The target is ribosomal RNA small subunit methyltransferase G from Myxococcota.

Target sequence: MIAFDAERDAPALDRLAAARELELGEARAPLARFAALVSRWGQRTDLVAGPSVEALVEVLFLDAFALSPLVPEGAELIDVGAGAGAPTIPLALLRPDLRAELREPRRRRVAFMRTAVGALGLAERVRVREGRLADGEEGSFEVALSRATFAPEEWLRRGSALARRVILLLAREAPPERPGWAPIGEVRYAVPSSGAPRRAVAYEAR

Starting antibody Fv, with the heavy chain (HC) and light chain (LC) each numbered sequentially: VH: DVQLVEPGAELVQPGASVKMSCKASGYTITEYRMNWEKQRPGKGLEWIGNIYPKKGRINYDDKFKSKATLTIDTSSNTAYMQLSSLTSEDSAVYYCTREDEDGILYWGQGTSVTVSS VL: DIVMTQSQKFMSTSVGDRVSITCKASQNVEVLLAWYQQKPGQSPKALIYLASYRNTGVPDRFTGSGSGTDFTLTISNVQSEDLADYFCLQALQIPLTFGGGTKLEIK

Predicted starting complex, target first:
């Protein structure tokens, strides 16, 4: 895991935000601290991988910056297979109006996310729950998202039981179809360091 | 059931080398980090290094970089540590430890190395 | 390197008592702290990991607490078989580093 220092390496965060014409404001410092926590735990904990400061910032923050417009004001989110908590922890830092549940089966990752939530002042609106999503589990969240946990069609199916809006994070995949559900918005973007295409797509029931 | 089997004792001459084994059963040795530790009375436990075959990584504490060599034989499911240029300060109990995904260490029975005078 | 300090080298207690063993890290180790028990003539066994989780098969009388730099292993209702050396380990970064140990004697 590459070392990330919150003060030294925050300019990489600024560059990513500027590339998306995003003002970080008061979120800048806690976002940089989140990256530093990921880097510190990542020496020995399987969280995310980044061969450089820029790559780490991209994997942690790019999706959160891109998907933010697809999330309604004041929404309550569920993130399934949350891992290190990206993109949802960064999103919650950018959007103080949001509440979130992070679902993760691996205890060491749960411990990381709980540490980050506490250290970054998110404990009143972000909670971490240990466990897998049960097959057929239902919920009443406003938004469901998942990154790199399910194939896109499977995530749309599971997310449709959890929330009114399901966000898919896609690379080269075509947006899947689900009877009774329609895309209602999308954001197309690229990973700055590689040019790899990305797409965030929001679905709702018709 | 996970088990780590180590030789019980080694008596060696100063200046020689010793290679000790740690045979794993109950799991595939490439799945987790294998650590090695040195225990001397009054000196406590010291981490020597580890192998993480899943990531292709070997790490050593700086104090042991010129003393210890860690290897793994996947066909026999066995980890090895070789200690070189032995002195009386190398007399200790040496453990291998499997580190699971939660960071829990599971200890072998230890190899007691005695470097004769 | 992160230095782990157990200031209590020896402790003496009686069956049924409560005892607390402390461990201090020279740097913030978050919750990446574990406790091990080593009975005489045996290899160490895991008691607590991630500062507060009991390993499988560990009795409820063993509890871990703390985060950052200050950690405590508490043994309630001490039993005669708890005669052992107890040490902490930080697993945040390499080199992994151990506390010097606390020998618990049962009167």
């Amino acid at each position: 895991m590459i070392a990330f220092d919150a003060e030294r390496d925050a300019p990489a965060l600024d560059r990513l935000a500027a590339a998306r014409e995003l003002e970080l404001g008061e979120a800048r410092a806690p976002l940089a601290r989140f990256a530093a926590l990921v880097s510190r735990w990542g020496q020995r904990t399987d969280l995310v991988a980044g061969p450089s400061v820029e790559a780490l910032v991209e994997v942690l923050f790019l999706d959160a910056f891109a998907l933010s417009p697809l999330v309604p004001e004041g929404a309550e989110l569920i993130d399934v297979g949350a891992g290190a908590g990206a993109p949802t922890i960064p999103l919650a830092l950018l959007r103080p109006d949001l509440r979130a549940e992070l679902r993760e089966p691996r205890r060491r990752r749960v411990a990381f996310m709980r540490t980050a939530v506490g250290a970054l002042g998110l404990a009143e609106r972000v909670r971490v729950r240990e466990g897998r999503l049960a097959d057929g589990e239902e919920g009443s969240f406003e938004v469901a998202l998942s990154r790199a946990t399910f194939a896109p069609e499977e995530w749309l199916r599971r997310g449709s039981a959890l929330a009114r809006r399901v966000i898919l994070l896609l690379a080269r995949e075509a947006p899947p179809e689900r009877p009774g559900w329609a895309p209602i918005g999308e954001v197309r973007y690229a990973v700055p360091s590689s040019g790899a295409p990305r797409r965030a797509v929001a679905y709702e029931a018709r | 059931d996970v088990q780590l089997v180590e030789p019980g004792a080694e008596l060696v001459q100063p200046g020689a080398s010793v290679k000790m084994s740690c045979k794993a059963s109950g799991y595939t040795i490439t799945e987790y980090r294998m650590n090695w530790e040195k225990q001397r009375p009054g000196k406590g436990l010291e981490w020597i290094g580890n192998i993480y075959p899943k990531k292709g990584r070997i790490n050593y504490d700086d104090k042991f970089k010129s003393k210890a060599t860690l290897t793994i034989d996947t066909s026999s499911n066995t980890a090895y540590m070789q200690l070189s240029s032995l002195t009386s300060e190398d007399s200790a109990v040496y453990y291998c430890t499997r580190e699971d995904e939660d960071g829990i260490l599971y200890w072998g029975q230890g190899t007691s190395v005695t470097v004769s005078s | 390197d992160i230095v782990m300090t157990q200031s209590q080298k020896f402790m003496s207690t009686s069956v049924g008592d409560r005892v607390s063993i402390t461990c201090k890290a020279s740097q913030n180790v978050e919750v990446l702290l574990a406790w091990y028990q080593q009975k005489p003539g045996q290899s160490p066994k895991a008691l607590i990991y991630l500062a507060s989780y009991r390993n499988t098969g560990v009795p409820d009388r063993f509890t871990g607490s703390g985060s950052g730099t200050d950690f405590t292993l508490t043994i309630s209702n001490v039993q005669s078989e708890d005669l052992a050396d107890y040490f902490c380990l930080q697993a945040l970064q390499i080199p992994l580093t151990f506390g010097g140990g606390t020998k618990l004697e049962i009167k």

Nothing was measured in the laboratory; all structures and effects on binding are a model's predictions.

The first mutant carried HC E101W in CDR-H3, which was predicted to make the binder far inferior to the starting design. The glutamate had only grazed target R106 and R108, and with tryptophan the complex could not be modelled reliably. Losing a negative charge near two arginines, adding a bulky ring, or both may have been responsible.

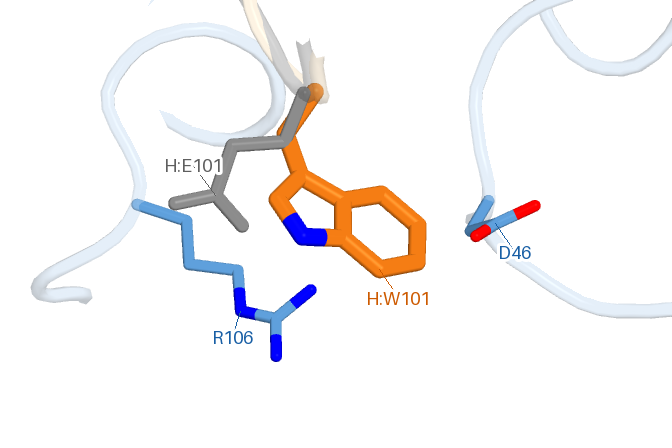
HC E101W near target D46 and R106, with the old side chain in gray, the new one in orange and target residues in blue. In every panel, a dashed line is a polar contact in that particular model; some don't hold up in repeat predictions, and the text doesn't count them.

For HC N50R in CDR-H2, the computed verdict was much worse binding. The asparagine had sat just within reach of target R44, whereas the mutant had no dependable placement on the target. A longer, positive side chain probably crowded or repelled that arginine.

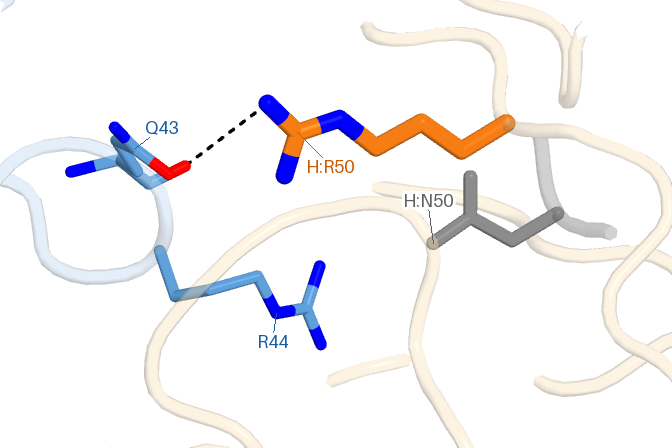
HC N50R beside target Q43 and R44.

The mutant combining HC E99G in CDR-H3 with LC V31L in CDR-L1 performed far worse in the predictions than the current lead, still the starting design. HC E99 had formed salt bridges with target R44 and R108, and LC V31 had rested against target W41. No convincing complex emerged. Removing both bridges was a plausible cause, but the two replacements' effects could not be separated.

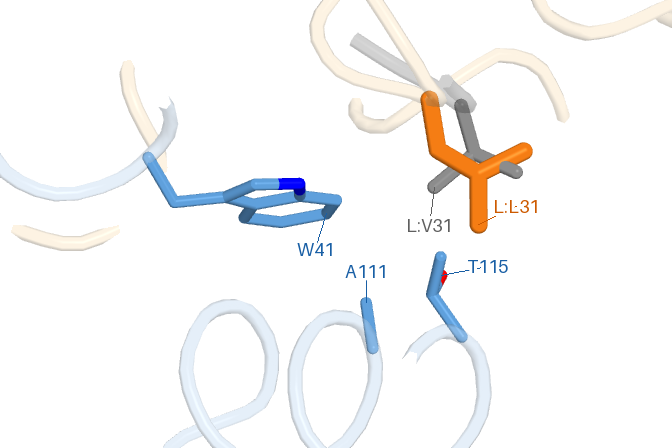
LC V31L with target W41, A111 and T115.

With the framework replacement LC Y49R, predicted binding weakened. The tyrosine had both lain against target R107 and hydrogen-bonded to it. Arginine kept neither contact and brought its own positive charge close, apparently exchanging a favorable pairing for repulsion.

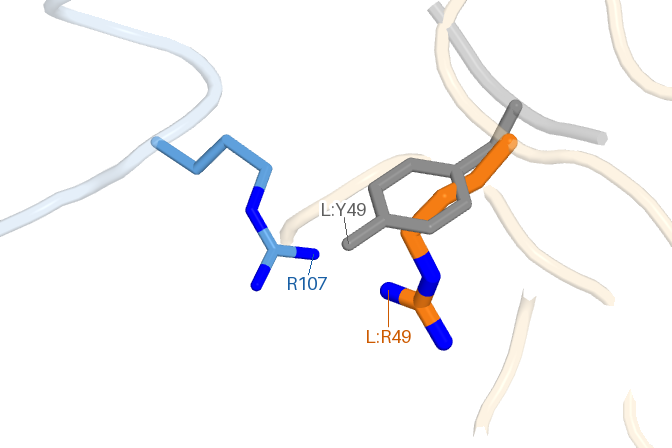
LC Y49R next to target R107.

LC V31P was expected to leave the binder far inferior to the current lead. Proline still touched target W41, but its neighbors' contacts changed. LC E30 lost its salt bridge to target R40 and its contact with W41, and LC L50 came off target R108. A new hydrogen bond from LC Q27 to target R40 and a contact between LC I94 and target R44 did not compensate. Proline's constrained backbone may have reshaped CDR-L1.

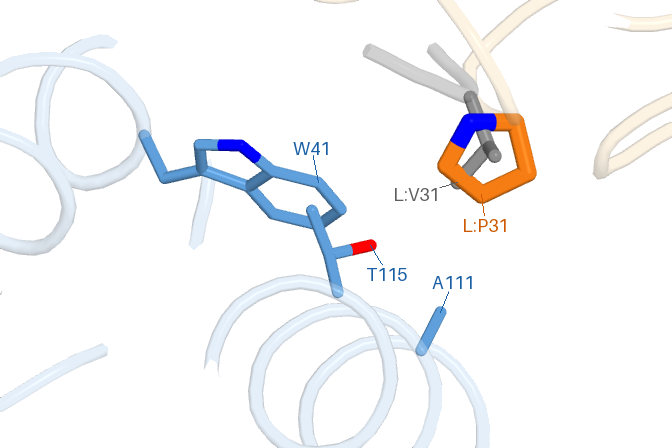
LC V31P with target W41, A111 and T115.

For HC E101D together with HC D102N, both in CDR-H3, the modelled verdict was steady binding, and the pair was not adopted. Before and after, HC position 101 only skimmed target R106 and R108, as HC position 102 did target R107 and R108. Such loose contacts seemed to tolerate shortening one acid and neutralizing the other.

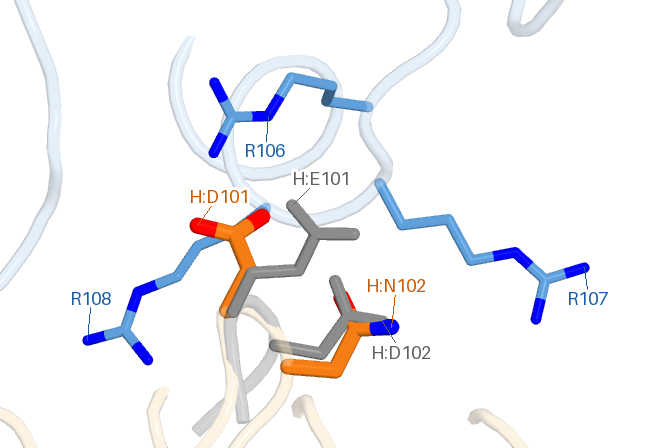
HC E101D and HC D102N near target R106, R107 and R108.

The LC Y53D mutant, altered in CDR-L2, was predicted to perform worse than the current lead. Tyrosine had leaned on target R107 and hydrogen-bonded to target R114, while aspartate held no lasting contact. Even beside arginines, a negative charge was apparently no substitute for the ring's reach and surface.

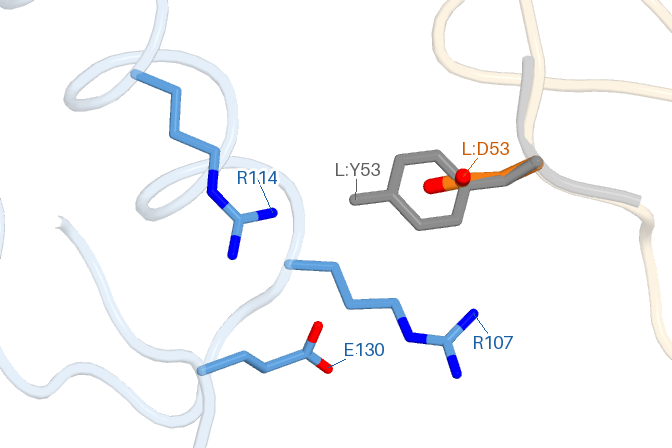
LC Y53D with target R107, R114 and E130.

With LC L92I in CDR-L3, computed binding improved, and this mutant became the current lead. Isoleucine lay against target R40, as leucine had. Elsewhere, LC E30 lost its salt bridge to target R40, and the LC A91 backbone lost its hydrogen bond to target R108. Branching nearer the backbone may have suited the loop, but the contacts did not explain the gain.

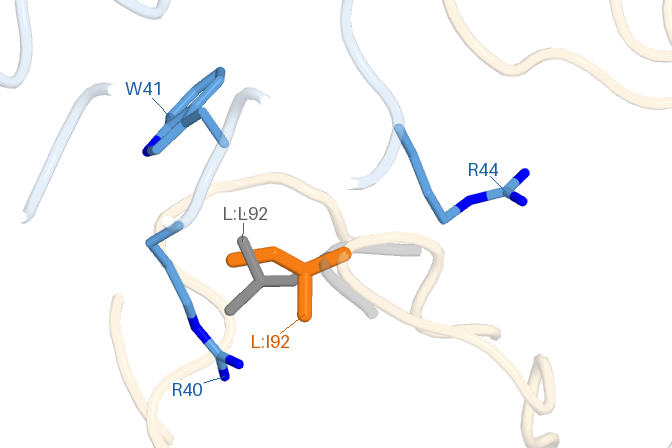
LC L92I beside target R40, W41 and R44.

Adding HC D102N and LC E30Y was predicted to make the binder superior to the current lead, and both were carried forward. In CDR-L1, the glutamate had by then touched only target W41, whereas tyrosine spread across target L37, R40, W41 and T115. LC I92 also reached target W41, although the LC N28 backbone lost a hydrogen bond to target R40. HC position 102 hydrogen-bonded to the backbone of target R108 as either aspartate or asparagine. The broader aromatic contact offered a plausible explanation, but neither replacement was tested alone.

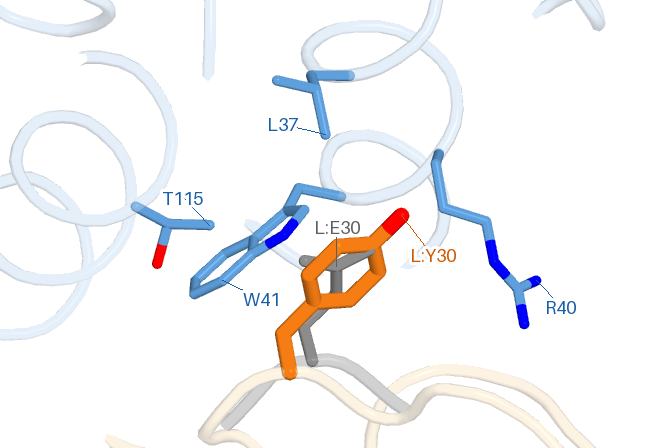
LC E30Y with target L37, R40, W41 and T115.

For HC R33T in CDR-H1, the prediction was essentially unchanged binding, so the current lead stayed. The arginine had placed a like charge near target R44, and threonine made no persistent contact. Relieving that apparent repulsion brought no clear benefit, suggesting that it had cost little.

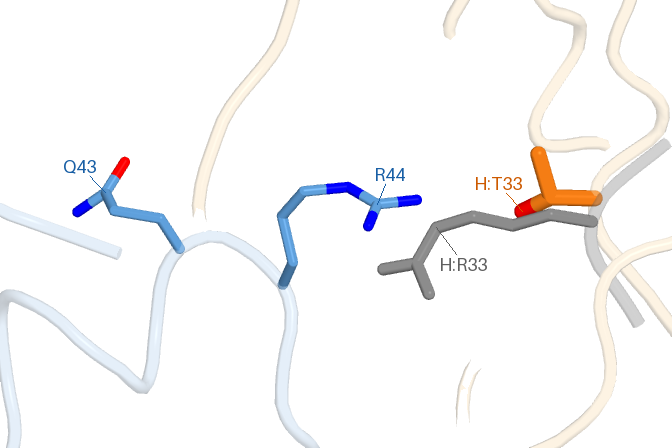
HC R33T near target Q43 and R44.

The mutant pairing LC V31W with LC Y53W fared far worse in the model than the current lead. The valine had contacted target W41 and the tyrosine target R107, but with two tryptophans no trustworthy binding arrangement was found. Either site, or both, may have lacked room for the larger ring.

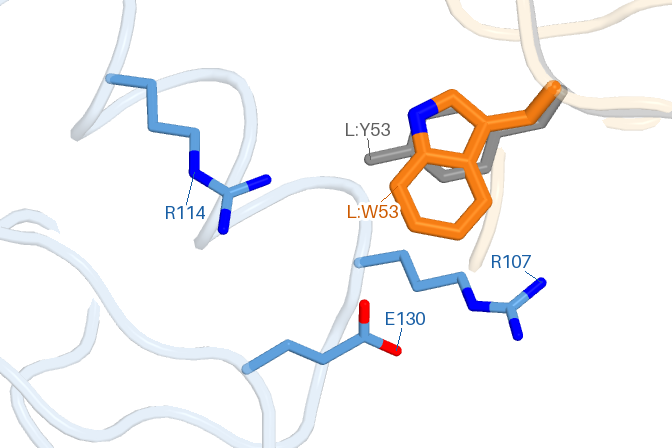
LC Y53W with target R107, R114 and E130.

With HC E101W, this time made on the current lead, predicted binding weakened sharply. In this background the glutamate had formed a salt bridge with target R106, and the tryptophan mutant again could not be placed with confidence. The repeat suggested that a large, uncharged ring suited this position poorly in either setting.

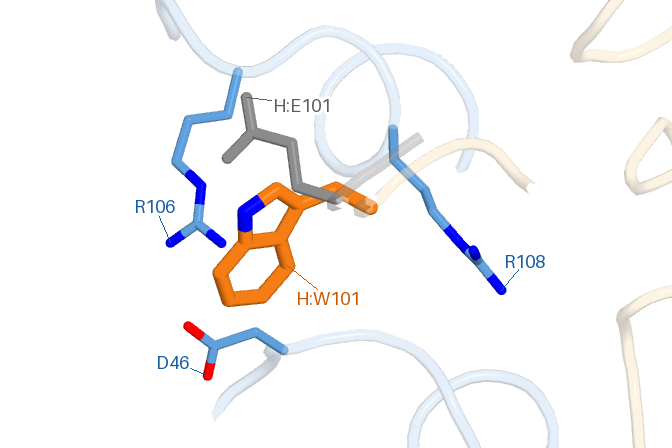
HC E101W, laid onto the earlier design's pose, with target D46, R106 and R108.

Together, LC Y53V and LC I92V were expected to make the binder far inferior to the current lead. LC V53 still met target R107. However, where LC I92 had nestled against target R40 and W41, valine merely brushed target R40, Q43 and R44, and LC Y30 lost touch with target T115. The smaller side chains probably loosened the fit, though the share due to each was unknown.

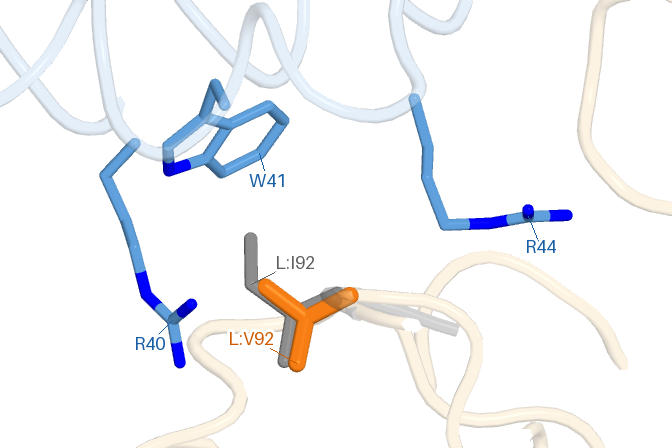
LC I92V beside target R40, W41 and R44.

For HC R33D, the computed verdict was steady binding, and the replacement was not kept. Aspartate turned the like-charge approach to target R44 into a salt bridge, so the contacts alone would have suggested a gain. Since arginine, threonine and aspartate all fared alike, charge seemed to matter little here, perhaps because surrounding water screened it.

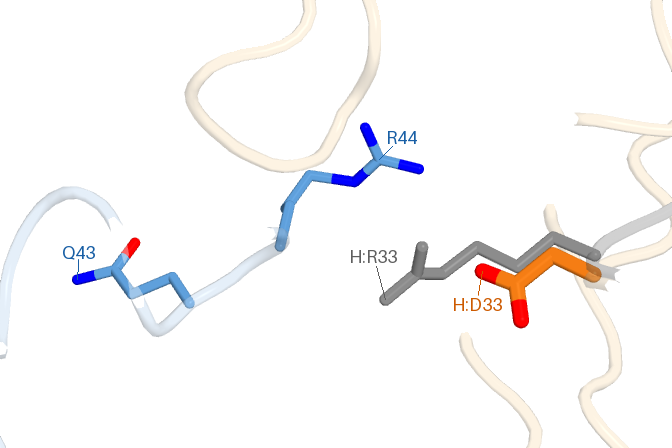
HC R33D near target Q43 and R44.

The HC E101Q mutant was modelled as performing worse than the current lead. Glutamine gave up the salt bridge to target R106 and had only glancing contact with target R106 and R108. Because it is nearly the size of glutamate, this pointed to the charge itself, consistent with the earlier tolerance of aspartate and the losses with tryptophan.

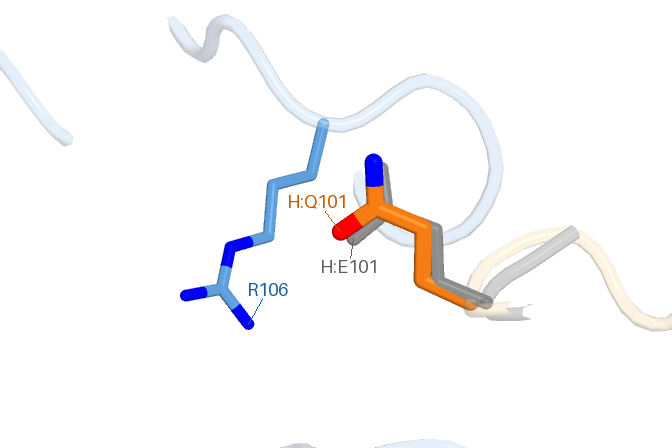
HC E101Q next to target R106.

With LC Y49Q, predicted binding weakened. Glutamine kept neither the tyrosine's hydrogen bond nor its packing with target R107, and added contact between HC E101 and target R106 did not make up the difference. As both a neutral and a positive replacement fell short, the missing tyrosine ring was a likelier common cause than repulsion.

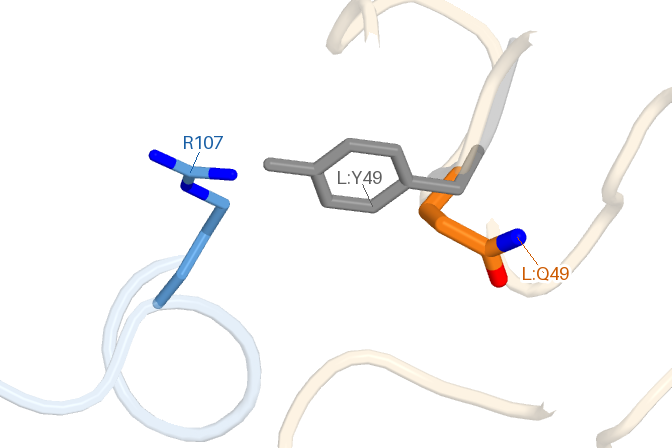
LC Y49Q next to target R107.

The best design overall carried LC L92I, LC E30Y and HC D102N. Its interface was modelled with confidence, and it was predicted to bind far better than the starting design.

Final sequence: VH: DVQLVEPGAELVQPGASVKMSCKASGYTITEYRMNWEKQRPGKGLEWIGNIYPKKGRINYDDKFKSKATLTIDTSSNTAYMQLSSLTSEDSAVYYCTREDENGILYWGQGTSVTVSS VL: DIVMTQSQKFMSTSVGDRVSITCKASQNVYVLLAWYQQKPGQSPKALIYLASYRNTGVPDRFTGSGSGTDFTLTISNVQSEDLADYFCLQAIQIPLTFGGGTKLEIK

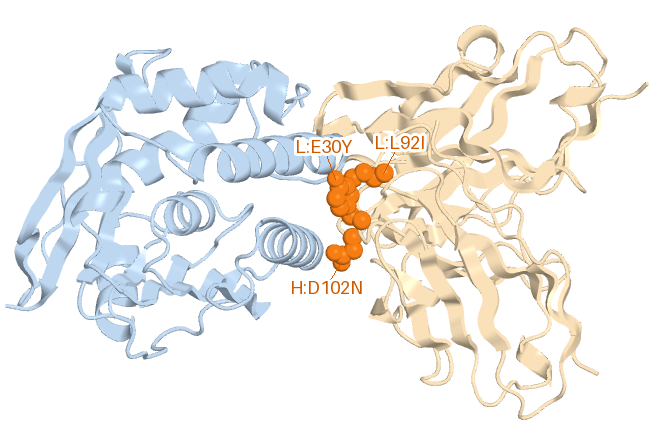
The whole final complex, with the target in pale blue, the binder in pale orange and the side chains that differ from the start as orange spheres.

On this largely helical, arginine-rich site, the predictions favored close hydrophobic and aromatic packing from the light chain, supported by well-placed heavy-chain acids. Around target R40 and W41, that meant tyrosine at LC 30 and isoleucine at LC 92, alongside LC V31, LC L32 and a hydrogen bond from LC Q93. Target R107 was best served by tyrosines at LC 49 and LC 53, with LC L50 beside them. Target R44 took a salt bridge from HC E99, packing from LC L96 and a hydrogen bond from the LC A91 backbone. An acid was preferred at HC 101, facing target R106, while HC 102 accepted asparagine and HC 33 tolerated positive, neutral and negative side chains.

The predictions argued against arginine at HC 50 or LC 49, tryptophan or glutamine at HC 101, proline at LC 31, and trading either tyrosine at target R107 for a smaller polar residue. Removing the HC E99 acid, enlarging LC V31, shrinking LC I92, and putting valine or tryptophan at LC 53 also looked unfavorable, though only from paired replacements. Despite the target's many arginines, neither newly introduced acid improved predicted binding.